Target sequence: MRIKDAINMIIWKYPDKLHDYVVIIKDRLADKGLKEIYFNEIERVDNYYLYLKGNEDIVIPLHRVLMIRRKSDNATIWKRGD

Starting binder sequence: GPERERIIRALVREFAGEFRTVLEAYRAKNGPDIDPEDPDVFLSFLDFLDEFIDRHPGNAAEYLALLLSIERYGPALFRAFIAAVQ

Co-folded model of the target and the binder:
């Protein structure tokens, strides 16, 4: 499953629980090189980018998304390479 | 618009050499056939470019990664680069 489809599936299935889901992204400037972004911070996704609320011209390219996790039980919902 | 196209052409002209270098390395690993219209190819290239920069610190390819990450230009610029160097 592509990351775009996995993100959209969560947004459509669990709109009232978005605070429980995170994307984990590769970020060279972050501690341990990883950053968490909560789904309630996500405005939308397309074939190329993850768009965060607050609208910027530069967003997060999807190749940097490594994993989706659910915080309440630490479940791995999606992982790059699956 | 016409301003965006002019900027893309100027960037391609300026950075075609750097792009060709990275693309040749990418093709050596992933094969010679590149479909610039496929979003998965674009994202695969960006992933490779990040690795390339890590292995070659201080390389001008860092500017390519910045340019291709800009939502306004990224995919169109990638397609234009491919067209210019093939």
């Amino acid at each position: 499953m592509r990351i775009k489809d996995a993100i959209n599936m969560i947004i459509w299935k669990y709109p009232d629980k978005l605070h429980d889901y995170v994307v984990i992204i590769k970020d060279r400037l972050a501690d341990k090189g990883l950053k968490e972004i909560y789904f309630n911070e996500i405005e939308r996704v397309d074939n190329y980018y993850l768009y965060l609320k607050g609208n910027e011209d530069i967003v997060i390219p999807l190749h940097r998304v490594l994993m989706i996790r659910r915080k309440s039980d630490n479940a791995t919902i999606w992982k790059r390479g699956d | 618009g016409p301003e965006r196209e002019r900027i893309i052409r100027a960037l391609v002209r300026e950075f075609a050499g750097e792009f060709r270098t990275v693309l040749e390395a990418y093709r050596a690993k992933n094969g010679p056939d590149i479909d610039p219209e496929d979003p998965d190819v674009f994202l695969s290239f960006l992933d490779f470019l990040d690795e390339f920069i890590d292995r070659h610190p201080g390389n001008a390819a860092e500017y390519l990664a910045l340019l291709l990450s800009i939502e306004r230009y990224g995919p169109a610029l990638f397609r234009a680069f491919i067209a210019a160097v093939q």

The target is the UPF0248 protein V6M85_06390 from Sulfolobaceae, and the design is an 86-residue minibinder. The site on the target combines positively charged residues (R2, K26, R28 and R64) with a packing surface that includes Y48, Y49, P61, L62 and H63.

In the starting design, most of the contact comes from the binder's helix 2. Its P39, F42, L43 and L46 lie against the packing surface, while its D40, D47, D50 and D54 form salt bridges with the basic residues. The binder's helices 3 and 4 add contacts around target Y49.

Nothing here is measured in a lab: the structures are computed, and every outcome is judged from a predicted interface. Each step makes a substitution in the parent, meaning the best design so far.

## Step 1: D40E

Q: Suppose D40E were present. Would the design become a poorer binder of the target?

A: No, it is predicted to be about as good as before. In the parent, D40 on helix 2 forms a salt bridge with target R2. Glutamate carries the same charge on a side chain one carbon longer, and it rests against R2 without forming the bridge. A negative charge near this arginine may matter more than the exact geometry of the pair. The starting design remains the parent.

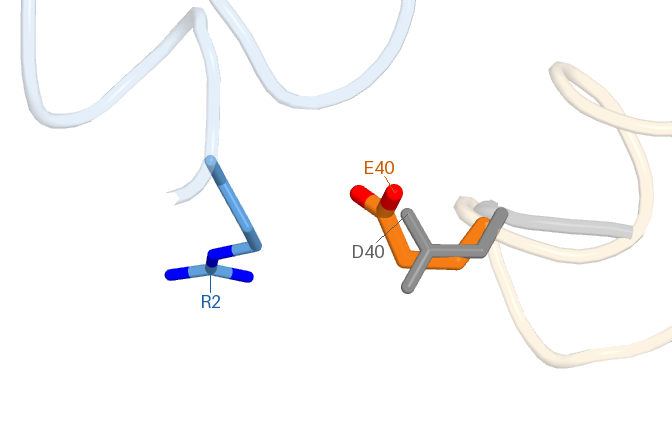
D40E beside target R2, with the old side chain in gray, the new one in orange and the target residue in blue. Each close-up shows one of several predicted models, with close polar atoms joined by dashes; the text follows the consensus of the predictions, so the two can differ.

## Step 2: D40I

Q: Tell me plainly, does D40I help or harm binding?

A: It harms predicted binding. Isoleucine is branched and nonpolar, so it cannot replace the aspartate's salt bridge with target R2, and the variant has no reliable placement on the target. Since glutamate is tolerated here, the loss of charge is a plausible cause. The parent keeps D40.

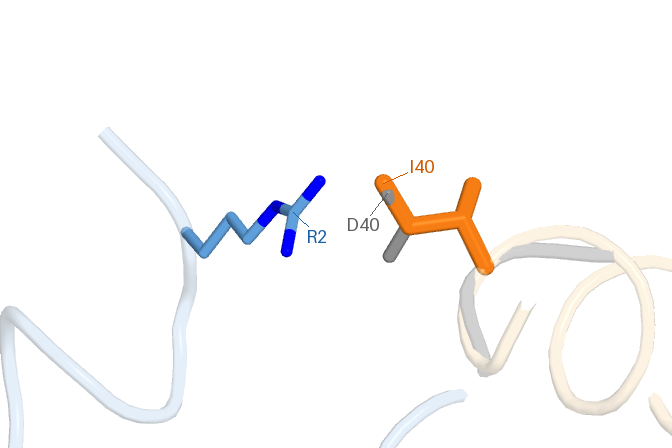
D40I laid onto the parent's pose, with target R2.

## Step 3: E71Y

Q: Is the E71Y variant an improvement over the parent for binding the target?

A: No, the prediction is a move backward. E71, on the binder's helix 3, lies against target Y49, Y51 and V59. A tyrosine might seem a natural partner for these residues, but with it the binding arrangement becomes uncertain. The rigid ring may fit poorly where a flexible, acidic side chain sits, though there are no dependable new contacts to confirm this. E71 stays.

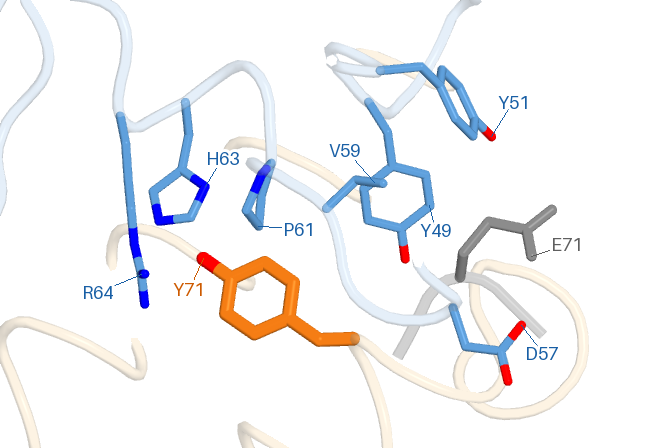
E71Y overlaid on the parent's pose, among target residues including Y49, Y51, V59 and H63.

## Step 4: D47Q

Q: Might the D47Q variant be expected to bind the target more poorly?

A: No; it is expected to bind far better. D47, on the binder's helix 2, forms a salt bridge with target K26 and sits against target H63. The neutral glutamine gives up that bridge and only brushes target H63 and R80.

The binder also shifts on the target. Its D54 gains a salt bridge with target K26, its D50 packs against that same lysine, and its E71 gains a backbone hydrogen bond to target Y49. In exchange, binder L43 loses its packing against target Y48, and binder D50 loses its hydrogen bond to target H63 and its salt bridge with target R64. Because glutamine itself touches so little, the benefit may come from removing a poorly placed charge and letting the interface resettle. The D47Q variant becomes the parent.

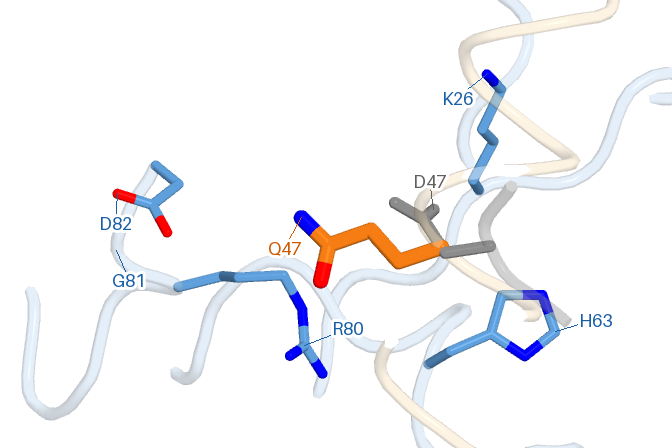
D47Q with nearby target residues, including K26, H63 and R80.

## Step 5: L64Q

Q: I only have budget for variants that improve binding. Does L64Q qualify?

A: It doesn't; predicted binding is flat. L64, on the binder's helix 3, just grazes target R28, whereas glutamine makes a hydrogen bond to it. A new hydrogen bond often brings little when both partners could bond to water instead, which may be the case here. The substitution is not carried forward.

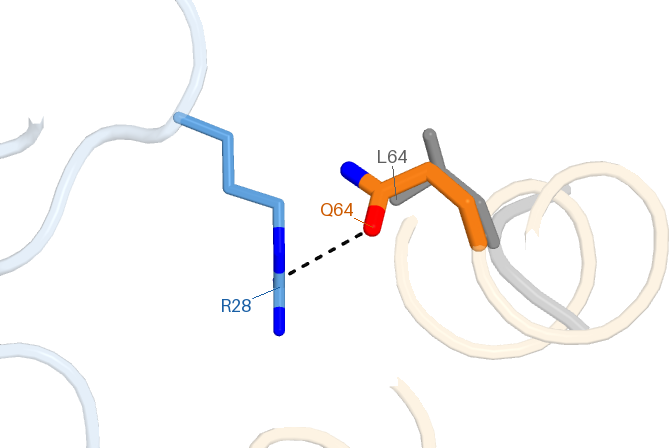
L64Q next to target R28.

## Step 6: D50W

Q: Suppose the binder carried D50W. Would it bind the target less well?

A: Yes, it is modelled as a poorer binder. D50, on helix 2, forms salt bridges with target K26 and R28 and a backbone hydrogen bond to R28. Tryptophan keeps the backbone bond and spreads across target K26, D27 and R28, but it cannot pair with their charges. Binder D54 also loses its bridge to target K26. The broader packing apparently fails to repay what the aspartate provides, and D50 stays.

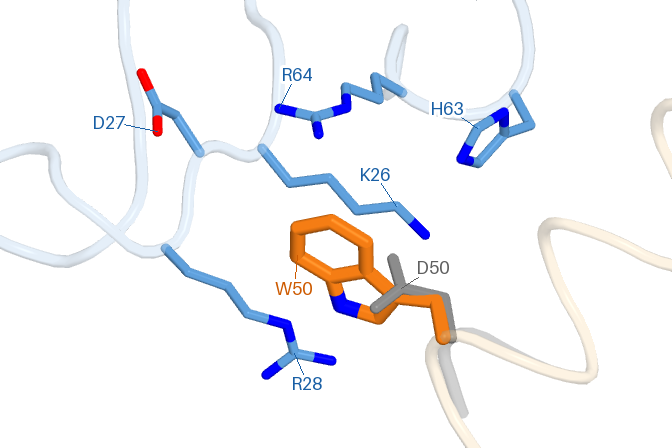
D50W with target K26, D27, R28, H63 and R64.

## Step 7: P39W

Q: In plain terms, does P39W help binding or harm it?

A: It harms predicted binding, by a large margin. P39, on the binder's helix 2, nestles against target N47 and Y48. With tryptophan there, no trustworthy pose emerges. Proline is compact and restrains the backbone, so the much larger ring may crowd this target loop, loosen the binder's local shape, or both. The parent is unchanged.

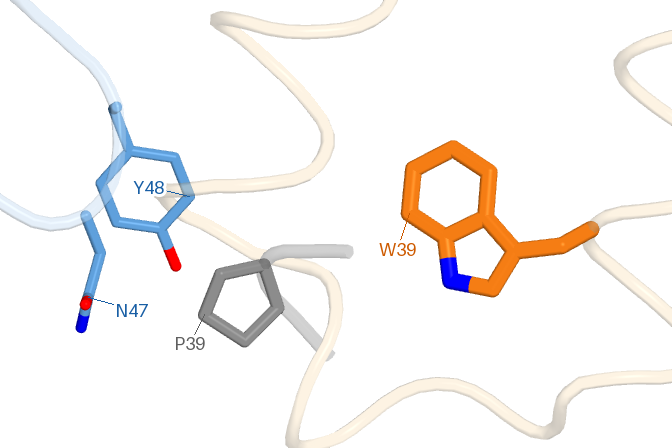
P39W placed on the parent's pose, beside target N47 and Y48.

## Step 8: D40Q

Q: Does the D40Q variant improve on the parent as a binder of the target?

A: No, it is predicted to be a large setback. The parent's D40 still forms its salt bridge with target R2, while the glutamine variant cannot be placed with any certainty. Glutamine is close to a neutral version of the glutamate tolerated in step 1. Although the parents differ, the comparison suggests that this position needs a negative charge and that polarity alone is not enough. D40 is retained.

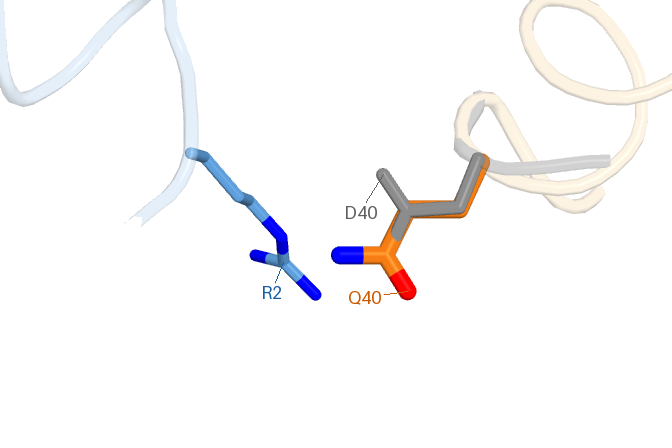
D40Q superimposed on the parent's pose, near target R2.

## Step 9: D50N

Q: Should we expect weaker binding from the D50N variant?

A: Yes, much weaker binding is expected. Asparagine is nearly the same shape as aspartate but has no charge. It keeps the backbone hydrogen bond to target R28, makes a further hydrogen bond to that residue, and lies against target K26 and H63. The salt bridges with K26 and R28 are gone, which is the likely cost. The contacts do not clearly explain why this modest change fares worse than tryptophan. The parent keeps D50.

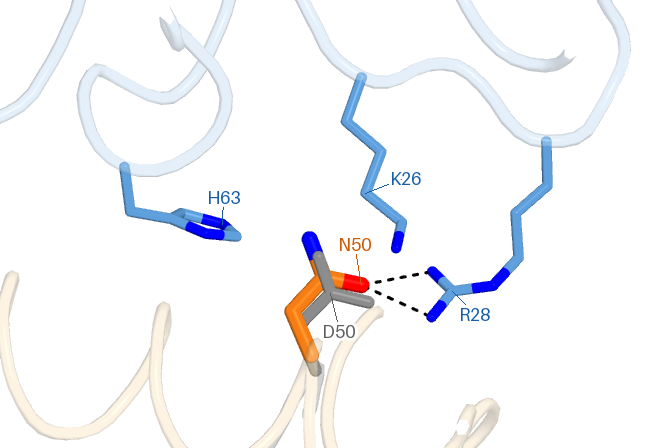
D50N among target K26, R28 and H63.

## Step 10: I53V

Q: My budget covers only variants that bind better. Does I53V qualify?

A: It qualifies; predicted binding goes up. I53, on the binder's helix 2, makes only glancing contact with target R28. Valine is one carbon smaller, yet it packs against that arginine, and binder L64 now does so too. Trimming the side chain seems to let R28, whose long stem suits nonpolar neighbours, settle against both helices. I53V is carried forward, so the parent is now D47Q + I53V.

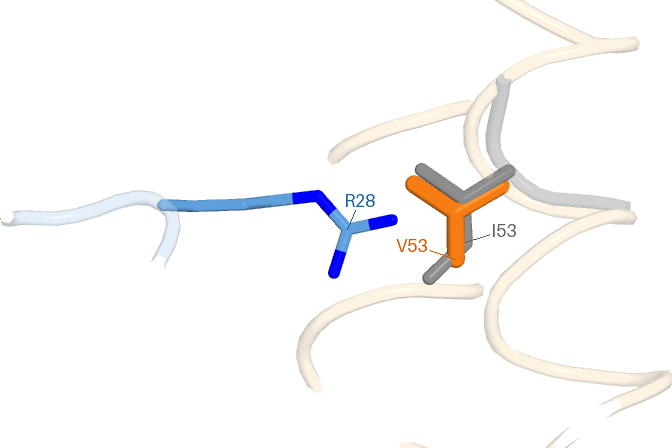
I53V beside target R28.

## Step 11: E71K

Q: Suppose E71K were introduced. Would that make a poorer binder?

A: Yes, a far poorer one in the prediction. In the current parent, E71 has a backbone hydrogen bond to target Y49, packs against target P61 and H63, hydrogen bonds to H63 and forms a salt bridge with target R64. Lysine reverses the charge, and the complex no longer takes a well-defined form. Repulsion from R64 and loss of the bond to H63 are reasonable explanations. E71 stays.

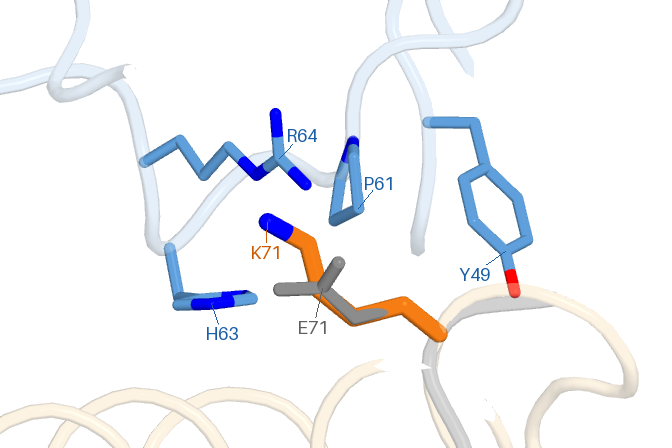
E71K laid onto the parent's pose, with target Y49, P61, H63 and R64.

## Step 12: L64Q

Q: Tell me plainly, with V53 now in the parent, does L64Q help or harm?

A: Neither, really; computed binding is about the same. This time binder L64 starts out packed against target R28, and glutamine barely reaches it, without the hydrogen bond seen in step 5. Similar outcomes from different contacts suggest that little depends on how this position meets the arginine. The parent keeps its leucine.

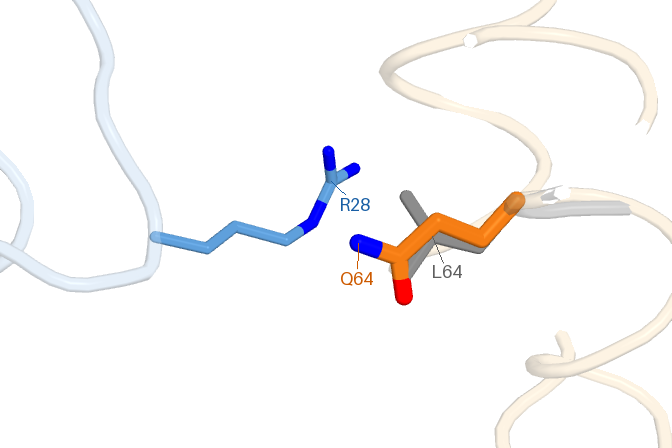
L64Q shown with target R28.

## Step 13: P39W

Q: Is P39W an improvement when made in the current parent?

A: No, modelled binding falls a long way. Binder P39 still rests against target N47 and Y48, and tryptophan again leaves the binder without a dependable position. The change at binder position 53 lies several turns along helix 2 and presumably does nothing to make room at this end. P39 is retained.

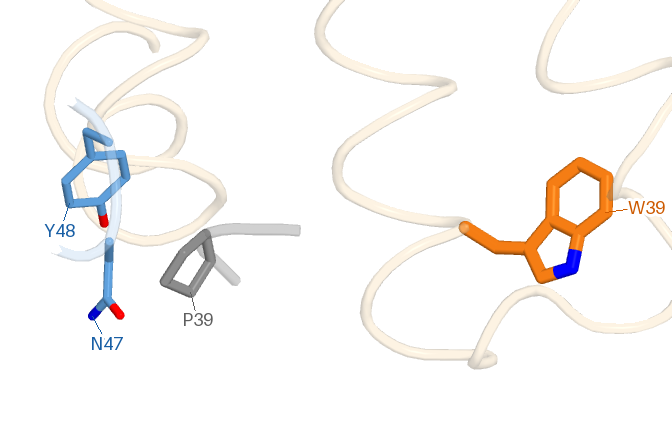
P39W overlaid on the parent's pose, with target N47 and Y48.

## Step 14: Q47I

Q: Might Q47I be expected to weaken binding to the target?

A: No; the variant is predicted to bind better. Where the binder's Q47 only skims target H63 and R80, isoleucine packs against both, and binder D50 gains packing against H63 as well. A histidine ring and an arginine stem can each accept a nonpolar neighbour. The progression from aspartate to glutamine to isoleucine suggests that this spot rewards packing over charge, despite its basic surroundings. The variant becomes the parent, carrying I47 and V53.

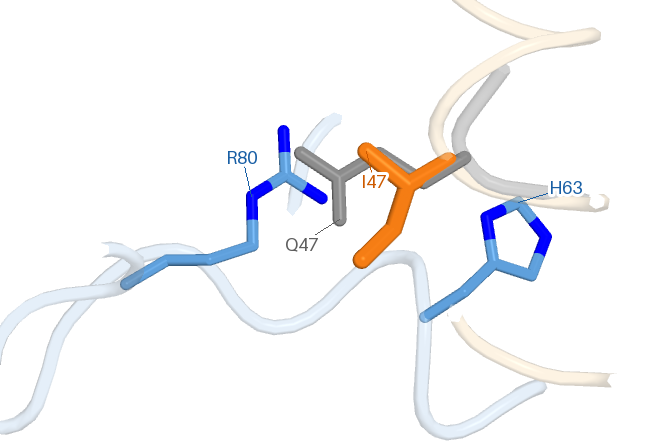
Q47I with target H63 and R80.

## Step 15: K29A

Q: I can only pay for variants that improve binding. Does K29A make the cut?

A: It doesn't; binding is predicted to stay level. K29 is on the binder's helix 1, and neither lysine nor alanine makes lasting contact with the target. That fits a position that contributes little to the interface. The parent stays as it is.

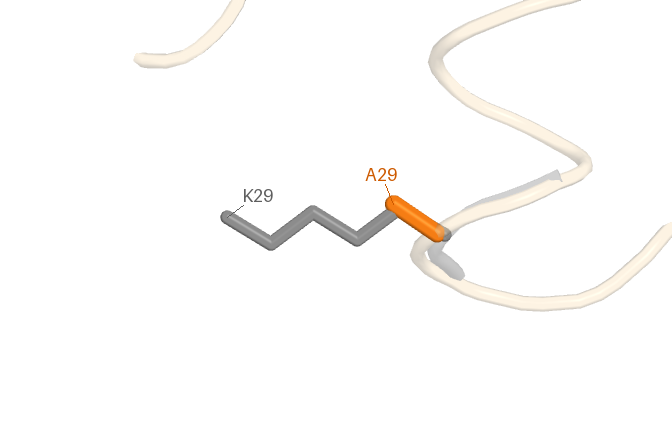
K29A on the binder, with no target residue close enough to be drawn.

## Step 16: G74S

Q: Suppose G74S were present. Would the binder hold the target more poorly?

A: Yes, far more poorly, according to the prediction. G74 sits in the loop between the binder's helices 3 and 4 and lightly touches target Y49. The serine variant finds no convincing pose. So faint a contact does not explain so large an effect. Glycine can adopt backbone angles and fit spaces that other residues cannot, and either property may be needed here. G74 stays.

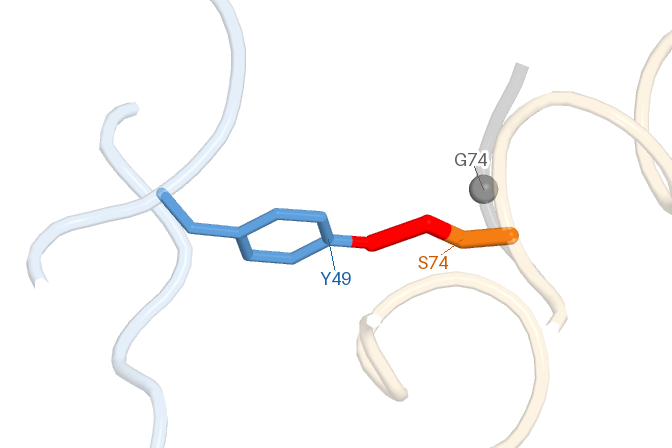
G74S placed on the parent's pose, near target Y49.

## Step 17: L46N

Q: Put plainly, is L46N a help or a harm to binding?

A: Neither, as far as the prediction shows. L46, on the binder's helix 2, leans on target H63, and asparagine does the same. The side chains are broadly similar in reach but differ in polarity, so this contact does not seem to require a hydrophobic residue. The substitution is not adopted.

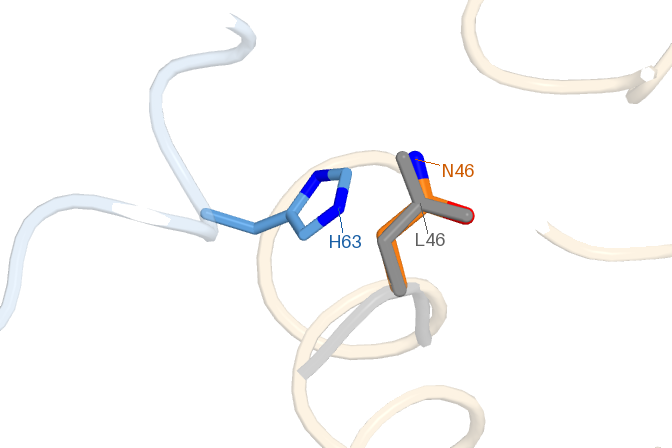
L46N next to target H63.

## Step 18: D50E

Q: Is the D50E variant a better binder than the parent?

A: No, it is predicted to lose ground. Glutamate keeps the salt bridge and backbone hydrogen bond to target R28 and still lies against target K26. However, it loses the salt bridge with K26 and the packing against target H63, while binder V53 and L64 no longer pack against R28. With the charge unchanged, the extra length is the likely problem. The parent keeps D50.

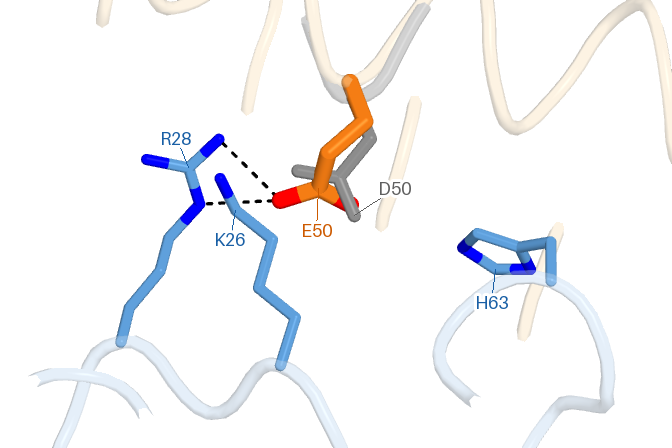
D50E with target K26, R28 and H63.

## Step 19: V53E

Q: Might the V53E variant be expected to bind less well?

A: Yes, far poorer binding is expected. Binder V53 packs against target R28, so glutamate might seem to offer a salt bridge, but the variant has no reliable binding arrangement. R28 already pairs with binder D50 and D54. Another acid may crowd like charges together while removing a snug nonpolar contact. V53 is retained.

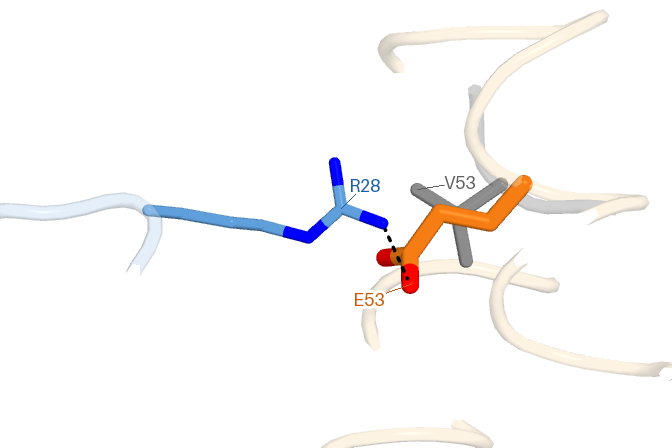
V53E superimposed on the parent's pose, beside target R28.

## The final design

The best design carries D47I + I53V relative to the start, with position 47 reached by way of glutamine. It is predicted to bind far better than the starting design, and its interface is modelled with confidence.

Final binder sequence: GPERERIIRALVREFAGEFRTVLEAYRAKNGPDIDPEDPDVFLSFLIFLDEFVDRHPGNAAEYLALLLSIERYGPALFRAFIAAVQ

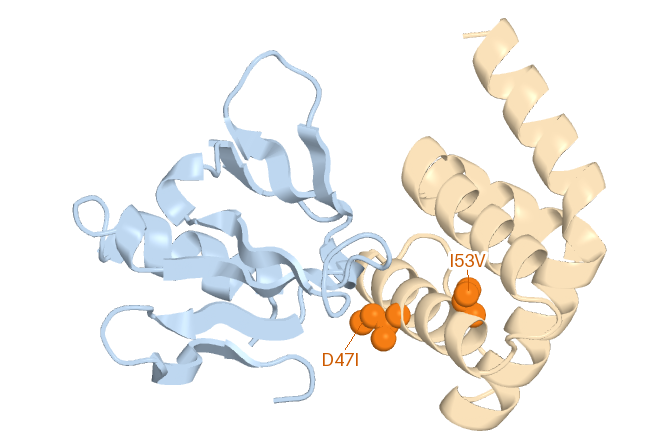
The whole final complex, with the target in pale blue, the binder in pale orange and the side chains that differ from the start as orange spheres.

## What this target wants from a binder

The predictions favor acidic side chains at particular places. Binder position 40 needs a negative charge near target R2, and aspartate and glutamate perform similarly where compared. Position 50 is stricter: of the residues tried, only aspartate forms salt bridges with both target K26 and R28. Binder D54 pairs with the same residues, though it is never varied. On helix 3, glutamate is favored at position 71, where it engages target Y49, P61, H63 and R64.

Between these charges, the predictions favor well-fitted nonpolar residues: isoleucine at binder position 47 against target H63 and R80, and valine at position 53 against target R28. The binder's P39, F42, L43 and P75 cover target Y48, although only P39 is tested. There is more latitude at binder positions 46, 64 and 29, which accept asparagine, glutamine and alanine respectively with little predicted change.

The changes to avoid in the binder, by these predictions, are removing the charge at 40 or 50, lengthening the acid at 50, placing tyrosine or lysine at 71, and enlarging P39 to tryptophan or G74 to serine. A nearby basic residue on the target is also not reason enough for an acid, since aspartate at 47 and glutamate at 53 both rank well below a branched nonpolar side chain.